# A minibinder against a Liberibacter DnaB-like protein

The starting design is a helical minibinder of 76 residues, set against a DNA helicase DnaB-like N-terminal domain-containing protein from Liberibacter, possibly just one domain of it. Every structure and outcome here reflects a model's prediction, not an experiment.

Target sequence: MKKIEKDFFIEFEQEILGYMLFGGDLKQISIFLKEKHFIDPIHQEMFKAILLAHDRFGKINPLIVKRIMSSDVVDSFESKTNISLSTYLANLLANTSSISTHGVNSARRVIN

Starting binder: DEAAVDRILGRLSPERLVAIYRVLGLEPPSPEALRPRNRLRSPAIRAVLGEVVAAQRQYDRVFYPRVARARYGPNA

Folding the sequences together gives this model.
């Protein structure tokens, strides 16, 4: 279906990342979701930062994730889009559900 | 886009709004400003969310034009 085509997986990736950024249950998602499942390089980098934030600080929040994220991928993202990483993170928080079932369902759709 | 801001603001918890402000490097709204009646009508809060909503559109336009067309129409 057109809504499940490759490009539209980006919406699921955005929903999953927003859920995790606001402190969603990473344990359920990390069982089956890996960095390689994300299509977008900025989303791959963000997922790595989320895992590191959880490992190093026991907490996931957007400020910690922002500080962890690599400058190379972030610089390319900001240069190509003319959007700051901060604004993009804020958008993910604004547009996603914090309901755990919704986040897990979105994660399952990313891996097929 | 006022409709998108209305939709987000109607379902956004005060805690999530504070998180949005903090990641943007902004001083969070006062507890008084966060009360439902004040929060839903605040021009300042609505302006911040308007910029945040626009970020999704710009990201989609740059990297995923088919997604942008589906979300915002053929002129996006």
């Amino acid at each position: 279906m057109k809504k499940i085509e490759k490009d539209f997986f980006i919406e699921f990736e955005q929903e999953i990342l927003g859920y995790m950024l606001f402190g969603g249950d990473l344990k359920q998602i990390s069982i089956f979701l890996k960095e390689k499942h994300f299509i977008d390089p900025i989303h791959q980098e963000m997922f790595k930062a989320i895992l590191l934030a959880h490992d190093r600080f026991g907490k996931i929040n957007p400020l910690i994730v922002k500080r962890i994220m690599s400058s190379d991928v972030v610089d390319s993202f900001e240069s190509k889009t003319n959007i700051s990483l901060s604004t993009y993170l804020a958008n993910l928080l604004a547009n996603t559900s914090s309901i755990s079932t919704h986040g897990v369902n979105s994660a399952r759709r990313v891996i097929n | 886009d006022e409709a998108a801001v209305d939709r987000i603001l109607g379902r956004l918890s005060p805690e999530r709004l504070v998180a949005i402000y903090r990641v943007l490097g902004l001083e969070p709204p006062s507890p008084e400003a966060l009360r439902p009646r004040n929060r839903l009508r605040s021009p300042a809060i609505r302006a911040v969310l308007g910029e945040v909503v626009a970020a999704q559109r710009q990201y989609d336009r740059v990297f995923y034009p088919r997604v942008a067309r589906a979300r915002y129409g053929p002129n996006a």

Binder helix 2 lays I20, V23 and L24 on a largely nonpolar target patch around A90 and L93. Helix 4 runs from target N91 toward T81, with binder Y59 among target I10, D40, F77 and Y88. The following loop and helix 5 meet the target's N-terminal helix.

Each mutant is built on the best design so far, the parent, which stays in place unless a mutant improves on it. Substitutions are always in the binder.

## Helices 2 and 4

We begin with I to F at position 20, L to Y at 24, Y to P at 59 and F to L at 63. This mutant is expected to be a much weaker binder, and it has no reliable modelled pose. Larger rings may crowd helix 2, while proline removes Y59's hydrogen bond to target D40 and may distort helix 4. The four effects cannot be separated.

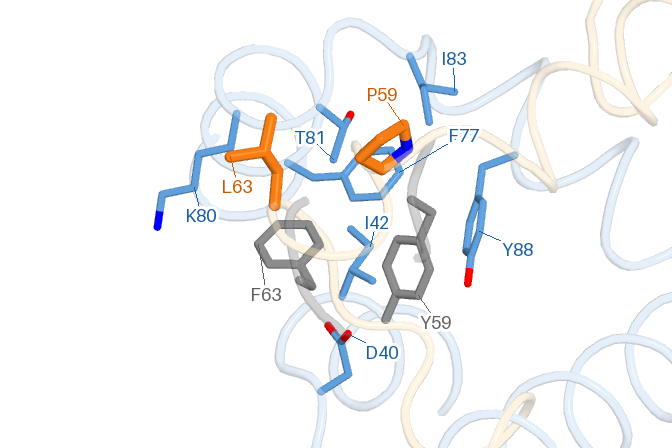
Y to P at 59 and F to L at 63, laid onto the parent's pose near target D40, F77 and Y88, with old side chains gray, new ones orange and target residues blue. Only one of the repeated predictions is pictured each time, with dashes for its possible hydrogen bonds; the discussion ignores those that don't recur across predictions.

With V to L at position 52, the design is expected to be a stronger binder and becomes the parent. Both side chains rest on target A90 and N91, so the contacts alone do not explain the gain. Leucine reaches farther and probably fills the space better.

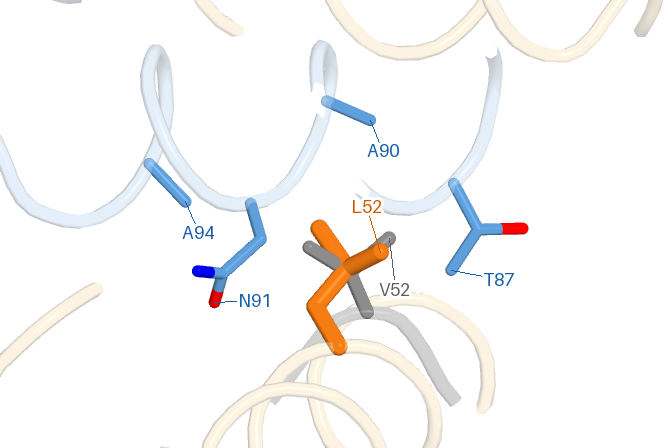
V to L at 52, beside target A90 and N91.

Next come R to A at position 16, L to M at 24, A to E at 55 and R to Y at 71, and the prediction is a much weaker binder. The pose shifts. Position 16 loses its hydrogen bond to the backbone of target T96, position 24 loses target T87, and position 55 trades target I83 for T87. Tyrosine 71 finds target K6 and I39 but gives up the salt bridge to target E11. Losing polar anchors at both ends plausibly contributes.

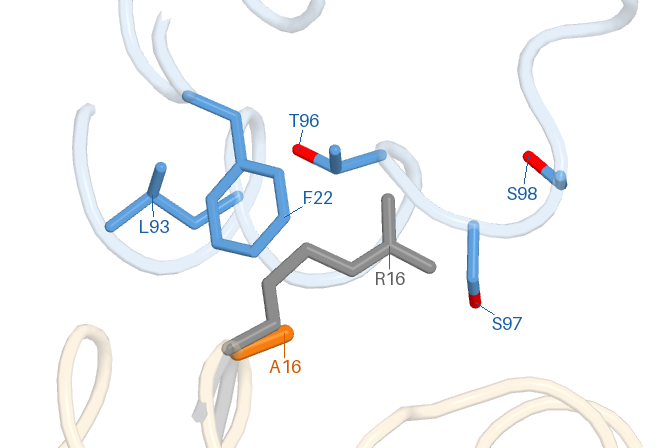
R to A at 16, near target F22, L93 and T96.

Changing V to L at position 23 is expected to give a weaker binder. Leucine keeps valine's contacts with target P62, L89 and A90 and adds L93, but binder A19 loses target F22. Perhaps the site is already full, and extra bulk nudges helix 2 aside.

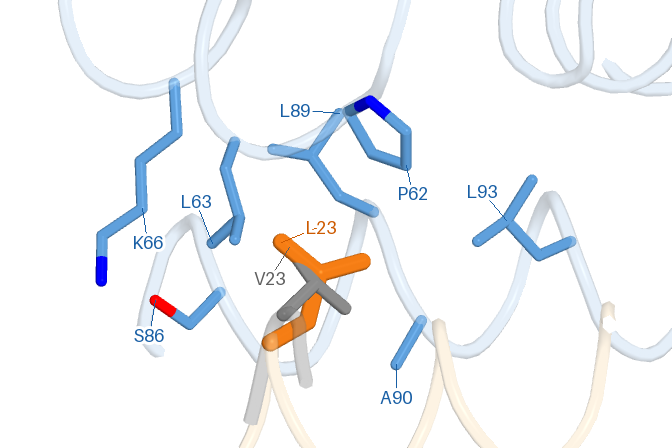
V to L at 23, among target P62, L89, A90 and L93.

For L to A at position 52, the expectation is a weaker binder. Alanine still touches target A90 and N91, and a few contacts appear elsewhere. Since leucine outperforms both alanine and valine, the amount of nonpolar surface presented here seems to matter.

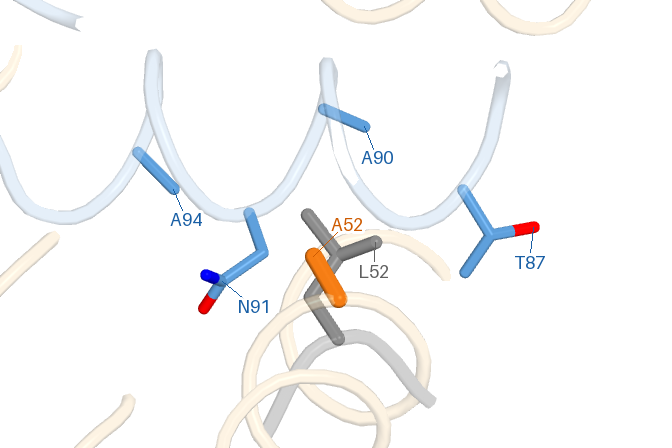
L to A at 52, beside target A90 and N91.

A mutant with A to P at position 55 is expected to be a weaker binder. Proline keeps target I83 and adds T87, but binder L52 and Q56 lose their contacts with target N91. Lacking a backbone NH, proline probably disturbs the helix that positions them.

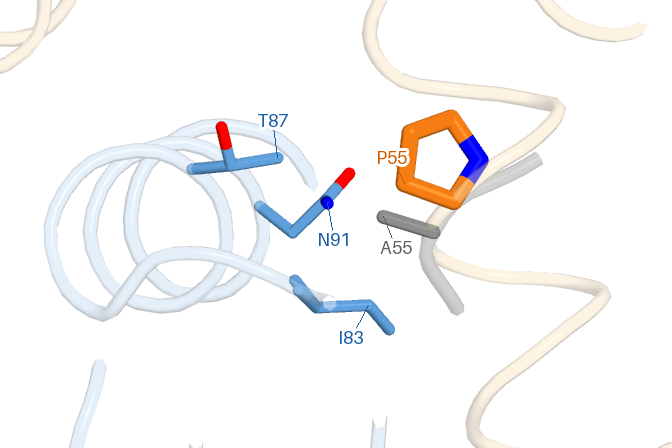
A to P at 55, near target I83, T87 and N91.

## The loop at position 64 and the helix 2 face

After Y to H at position 64, predicted binding is about the same. Histidine keeps this loop's hydrogen bond to target D40 and its contact with I10, though it loses D7. A smaller ring that can still donate a hydrogen bond appears sufficient.

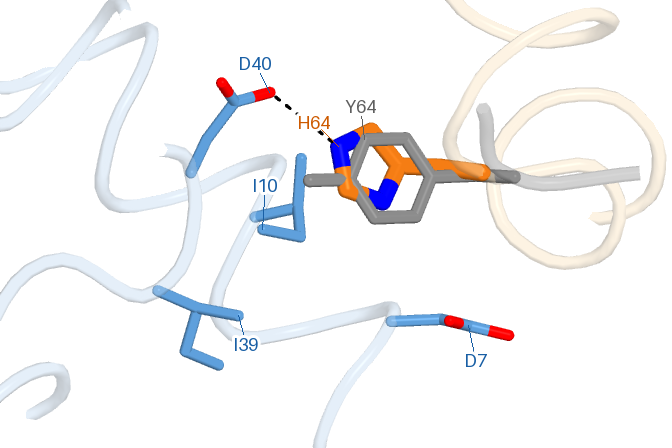
Y to H at 64, near target D7, I10 and D40.

Combining R to S at position 11, E to V at 15, A to W at 19 and L to Y at 24 is expected to make a much weaker binder. The model cannot place it with confidence. In the parent, A19 lies against target F22 and L24 against target T87 and A90, where large rings may not fit, though neither is tested alone.

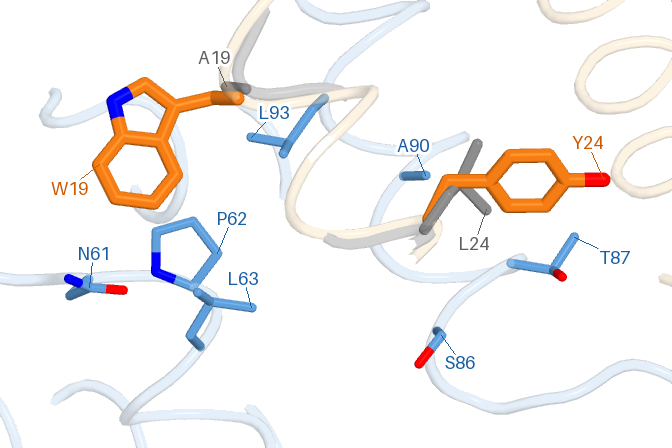
A to W at 19 and L to Y at 24, near target P62, T87 and A90.

Now take I to K at position 20, R to I at 22, V to Q at 23 and V to L at 62. A much weaker binder is predicted, with no dependable pose. Lysine and glutamine replace side chains that cover target L89, A90, L93 and A94. Burying charged or polar groups against such residues is costly, which is a plausible but unisolated cause.

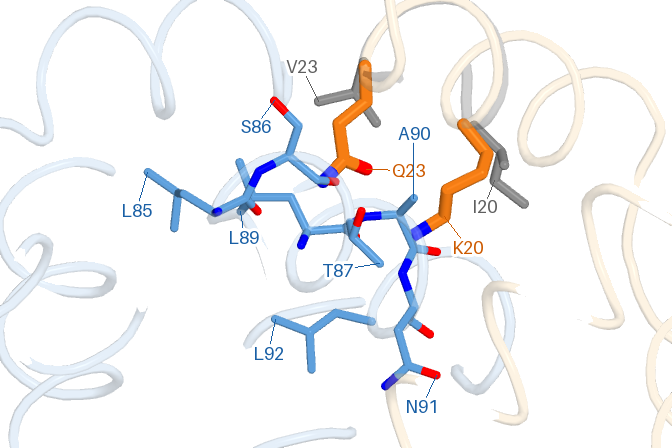
V to Q at 23 and I to K at 20, laid onto the parent's pose near target S86, L89 and A90.

The mutant carrying R to K at position 7, L to Y at 12, R to Y at 16 and F to V at 63 is expected to be a weaker binder. Positions 7 and 12 have little target contact either way. Tyrosine 16 keeps arginine's packing but not its hydrogen bond to the target T96 backbone, and valine 63 loses target F77 and K80. Either loss could matter, despite new hydrogen bonds elsewhere.

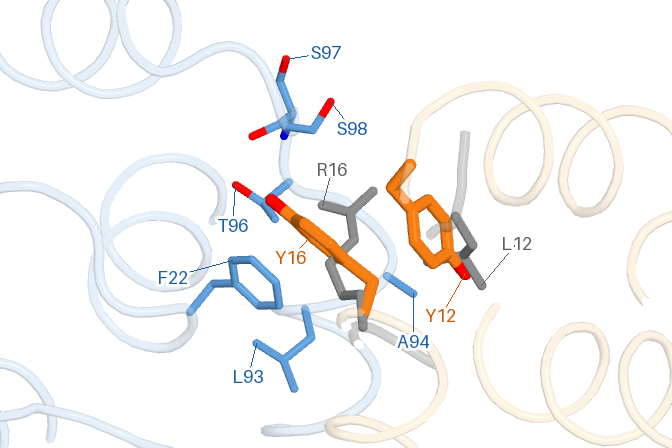
R to Y at 16 and L to Y at 12, near target F22, L93 and T96.

## Helix 5 and the C-terminal half of helix 4

Substituting R to V at position 66 leaves the expected binding essentially unchanged. Valine keeps this helix 5 position against target I4 and adds F8, suggesting that arginine's charge is dispensable.

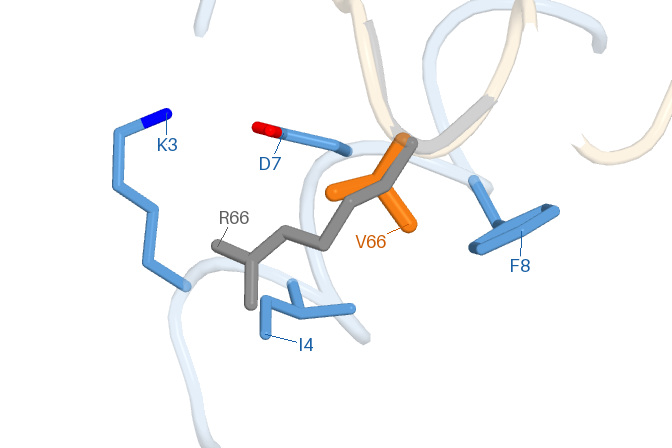
R to V at 66, beside target I4 and F8.

Together, R to H at position 11, L to D at 24, L to D at 52 and Y to Q at 59 are expected to yield a much weaker binder. No convincing pose emerges. Aspartates replace two leucines that cover target A90, and position 59 loses the ring that meets target F77 and Y88. Stripping so much nonpolar surface probably undermines the interface.

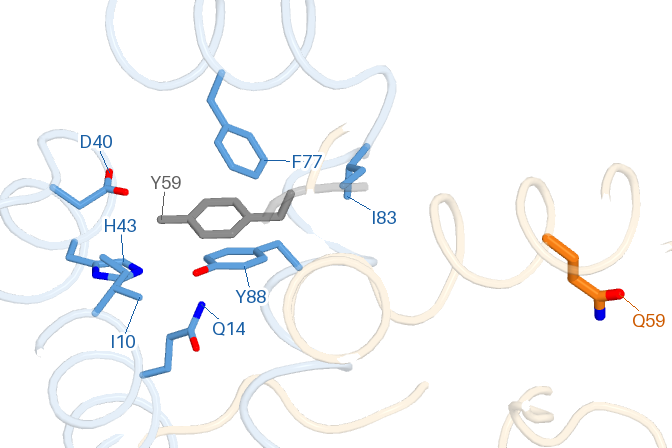
Y to Q at 59, laid onto the parent's pose among target I10, D40, F77 and Y88.

With I to K at position 20, L to E at 24, F to L at 63 and R to S at 66, we expect a much weaker binder. Its placement is also uncertain. The two new charges would face the target patch around A90 and L93, making them likely culprits, though the other substitutions may contribute.

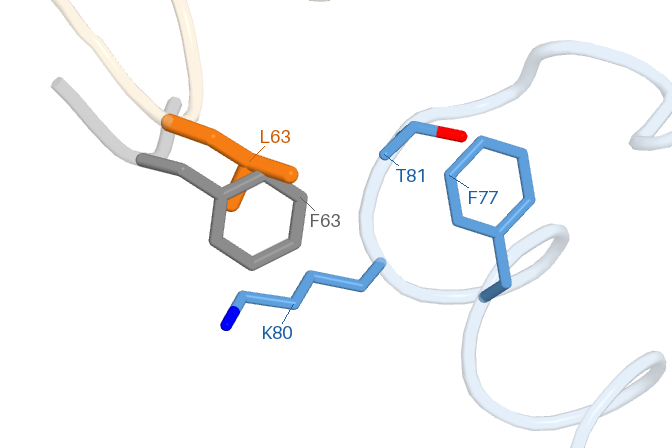
F to L at 63, near target F77, K80 and T81.

Q to L at position 58 is expected to make neither a stronger nor a weaker binder. Glutamine's hydrogen bond to the target T81 backbone and its contact with I83 disappear, and leucine finds no lasting partner. These interactions may be worth little, or rearrangements nearby may offset their loss.

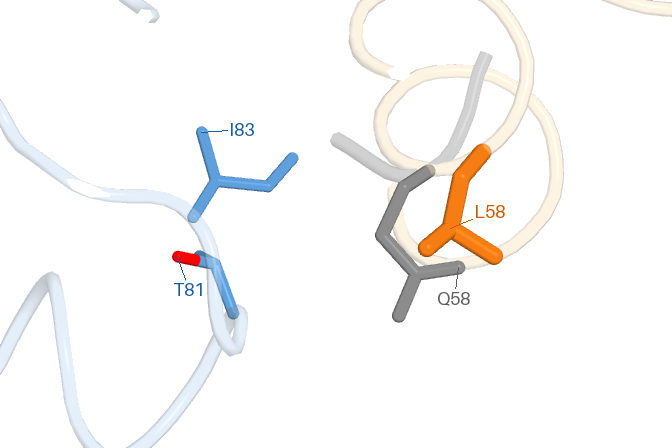
Q to L at 58, near target T81 and I83.

From F to Q at position 63, a stronger binder is expected, and this mutant becomes the parent. Glutamine gives up target F77 but stays against K80 and T81, adding a hydrogen bond to K80. An amide can accept a hydrogen bond from lysine, so it may suit this polar spot better than a hydrocarbon ring.

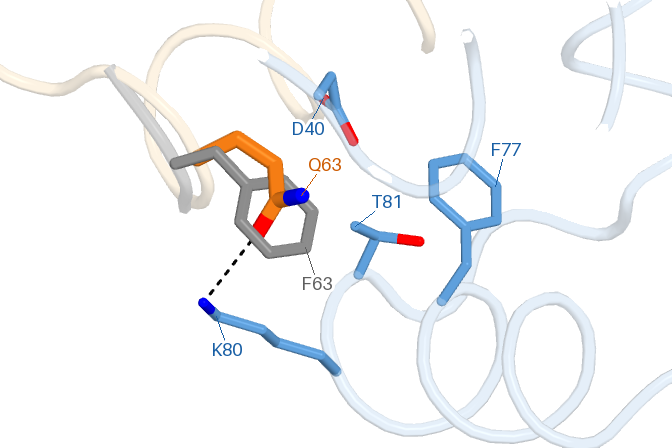
F to Q at 63, near target F77, K80 and T81.

Making A to V at position 19, L to I at 49, Y to F at 59 and D to L at 60 is expected to produce a stronger binder, which is carried forward. Valine 19 adds target P62 to its contact with F22. Phenylalanine 59 loses the hydrogen bond to target D40 but keeps I10, F77 and Y88 and gains Q14. Leucine 60 only grazes target I10 and E11, though it removes a negative charge near that glutamate. Position 49 makes no consistent contact. Better packing and less repulsion may both help, but no single substitution can take the credit.

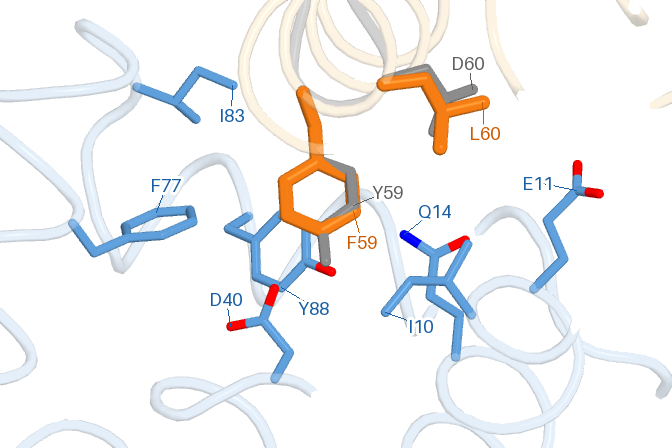
Y to F at 59 and D to L at 60, near target I10, E11, Q14, F77 and Y88.

## The complete interface

This last mutant is the best overall, carrying V19, I49, L52, F59, L60 and Q63. It is expected to be a much stronger binder than the starting design, and its interface is predicted with confidence.

Final binder: DEAAVDRILGRLSPERLVVIYRVLGLEPPSPEALRPRNRLRSPAIRAVIGELVAAQRQFLRVQYPRVARARYGPNA

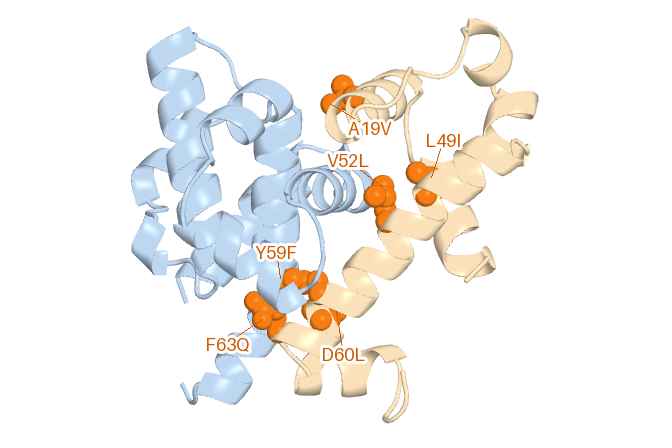
The final complex, with the target pale blue, the binder pale orange and side chains that differ from the start as orange spheres.

The predictions favor snug aliphatic side chains over the target surface around P62, A90 and L93: binder I20, V23, L24 and L52. Size matters locally, with leucine preferred at 52 and valine at 23. The best design also has valine at 19 and an aromatic ring at 59 against target F77 and Y88, though neither is tested alone.

Around this core, they favor glutamine at binder position 63 for target K80 and accept tyrosine or histidine at 64 for target D40. Binder R16, Q56 and R71 retain polar links to target T96, N91 and E11, respectively, while positions 58 and 66 tolerate the substitutions tried. The predictions argue against proline in helix 4 and, on evidence from combined substitutions only, against charges or bulky rings at binder positions 20 and 24.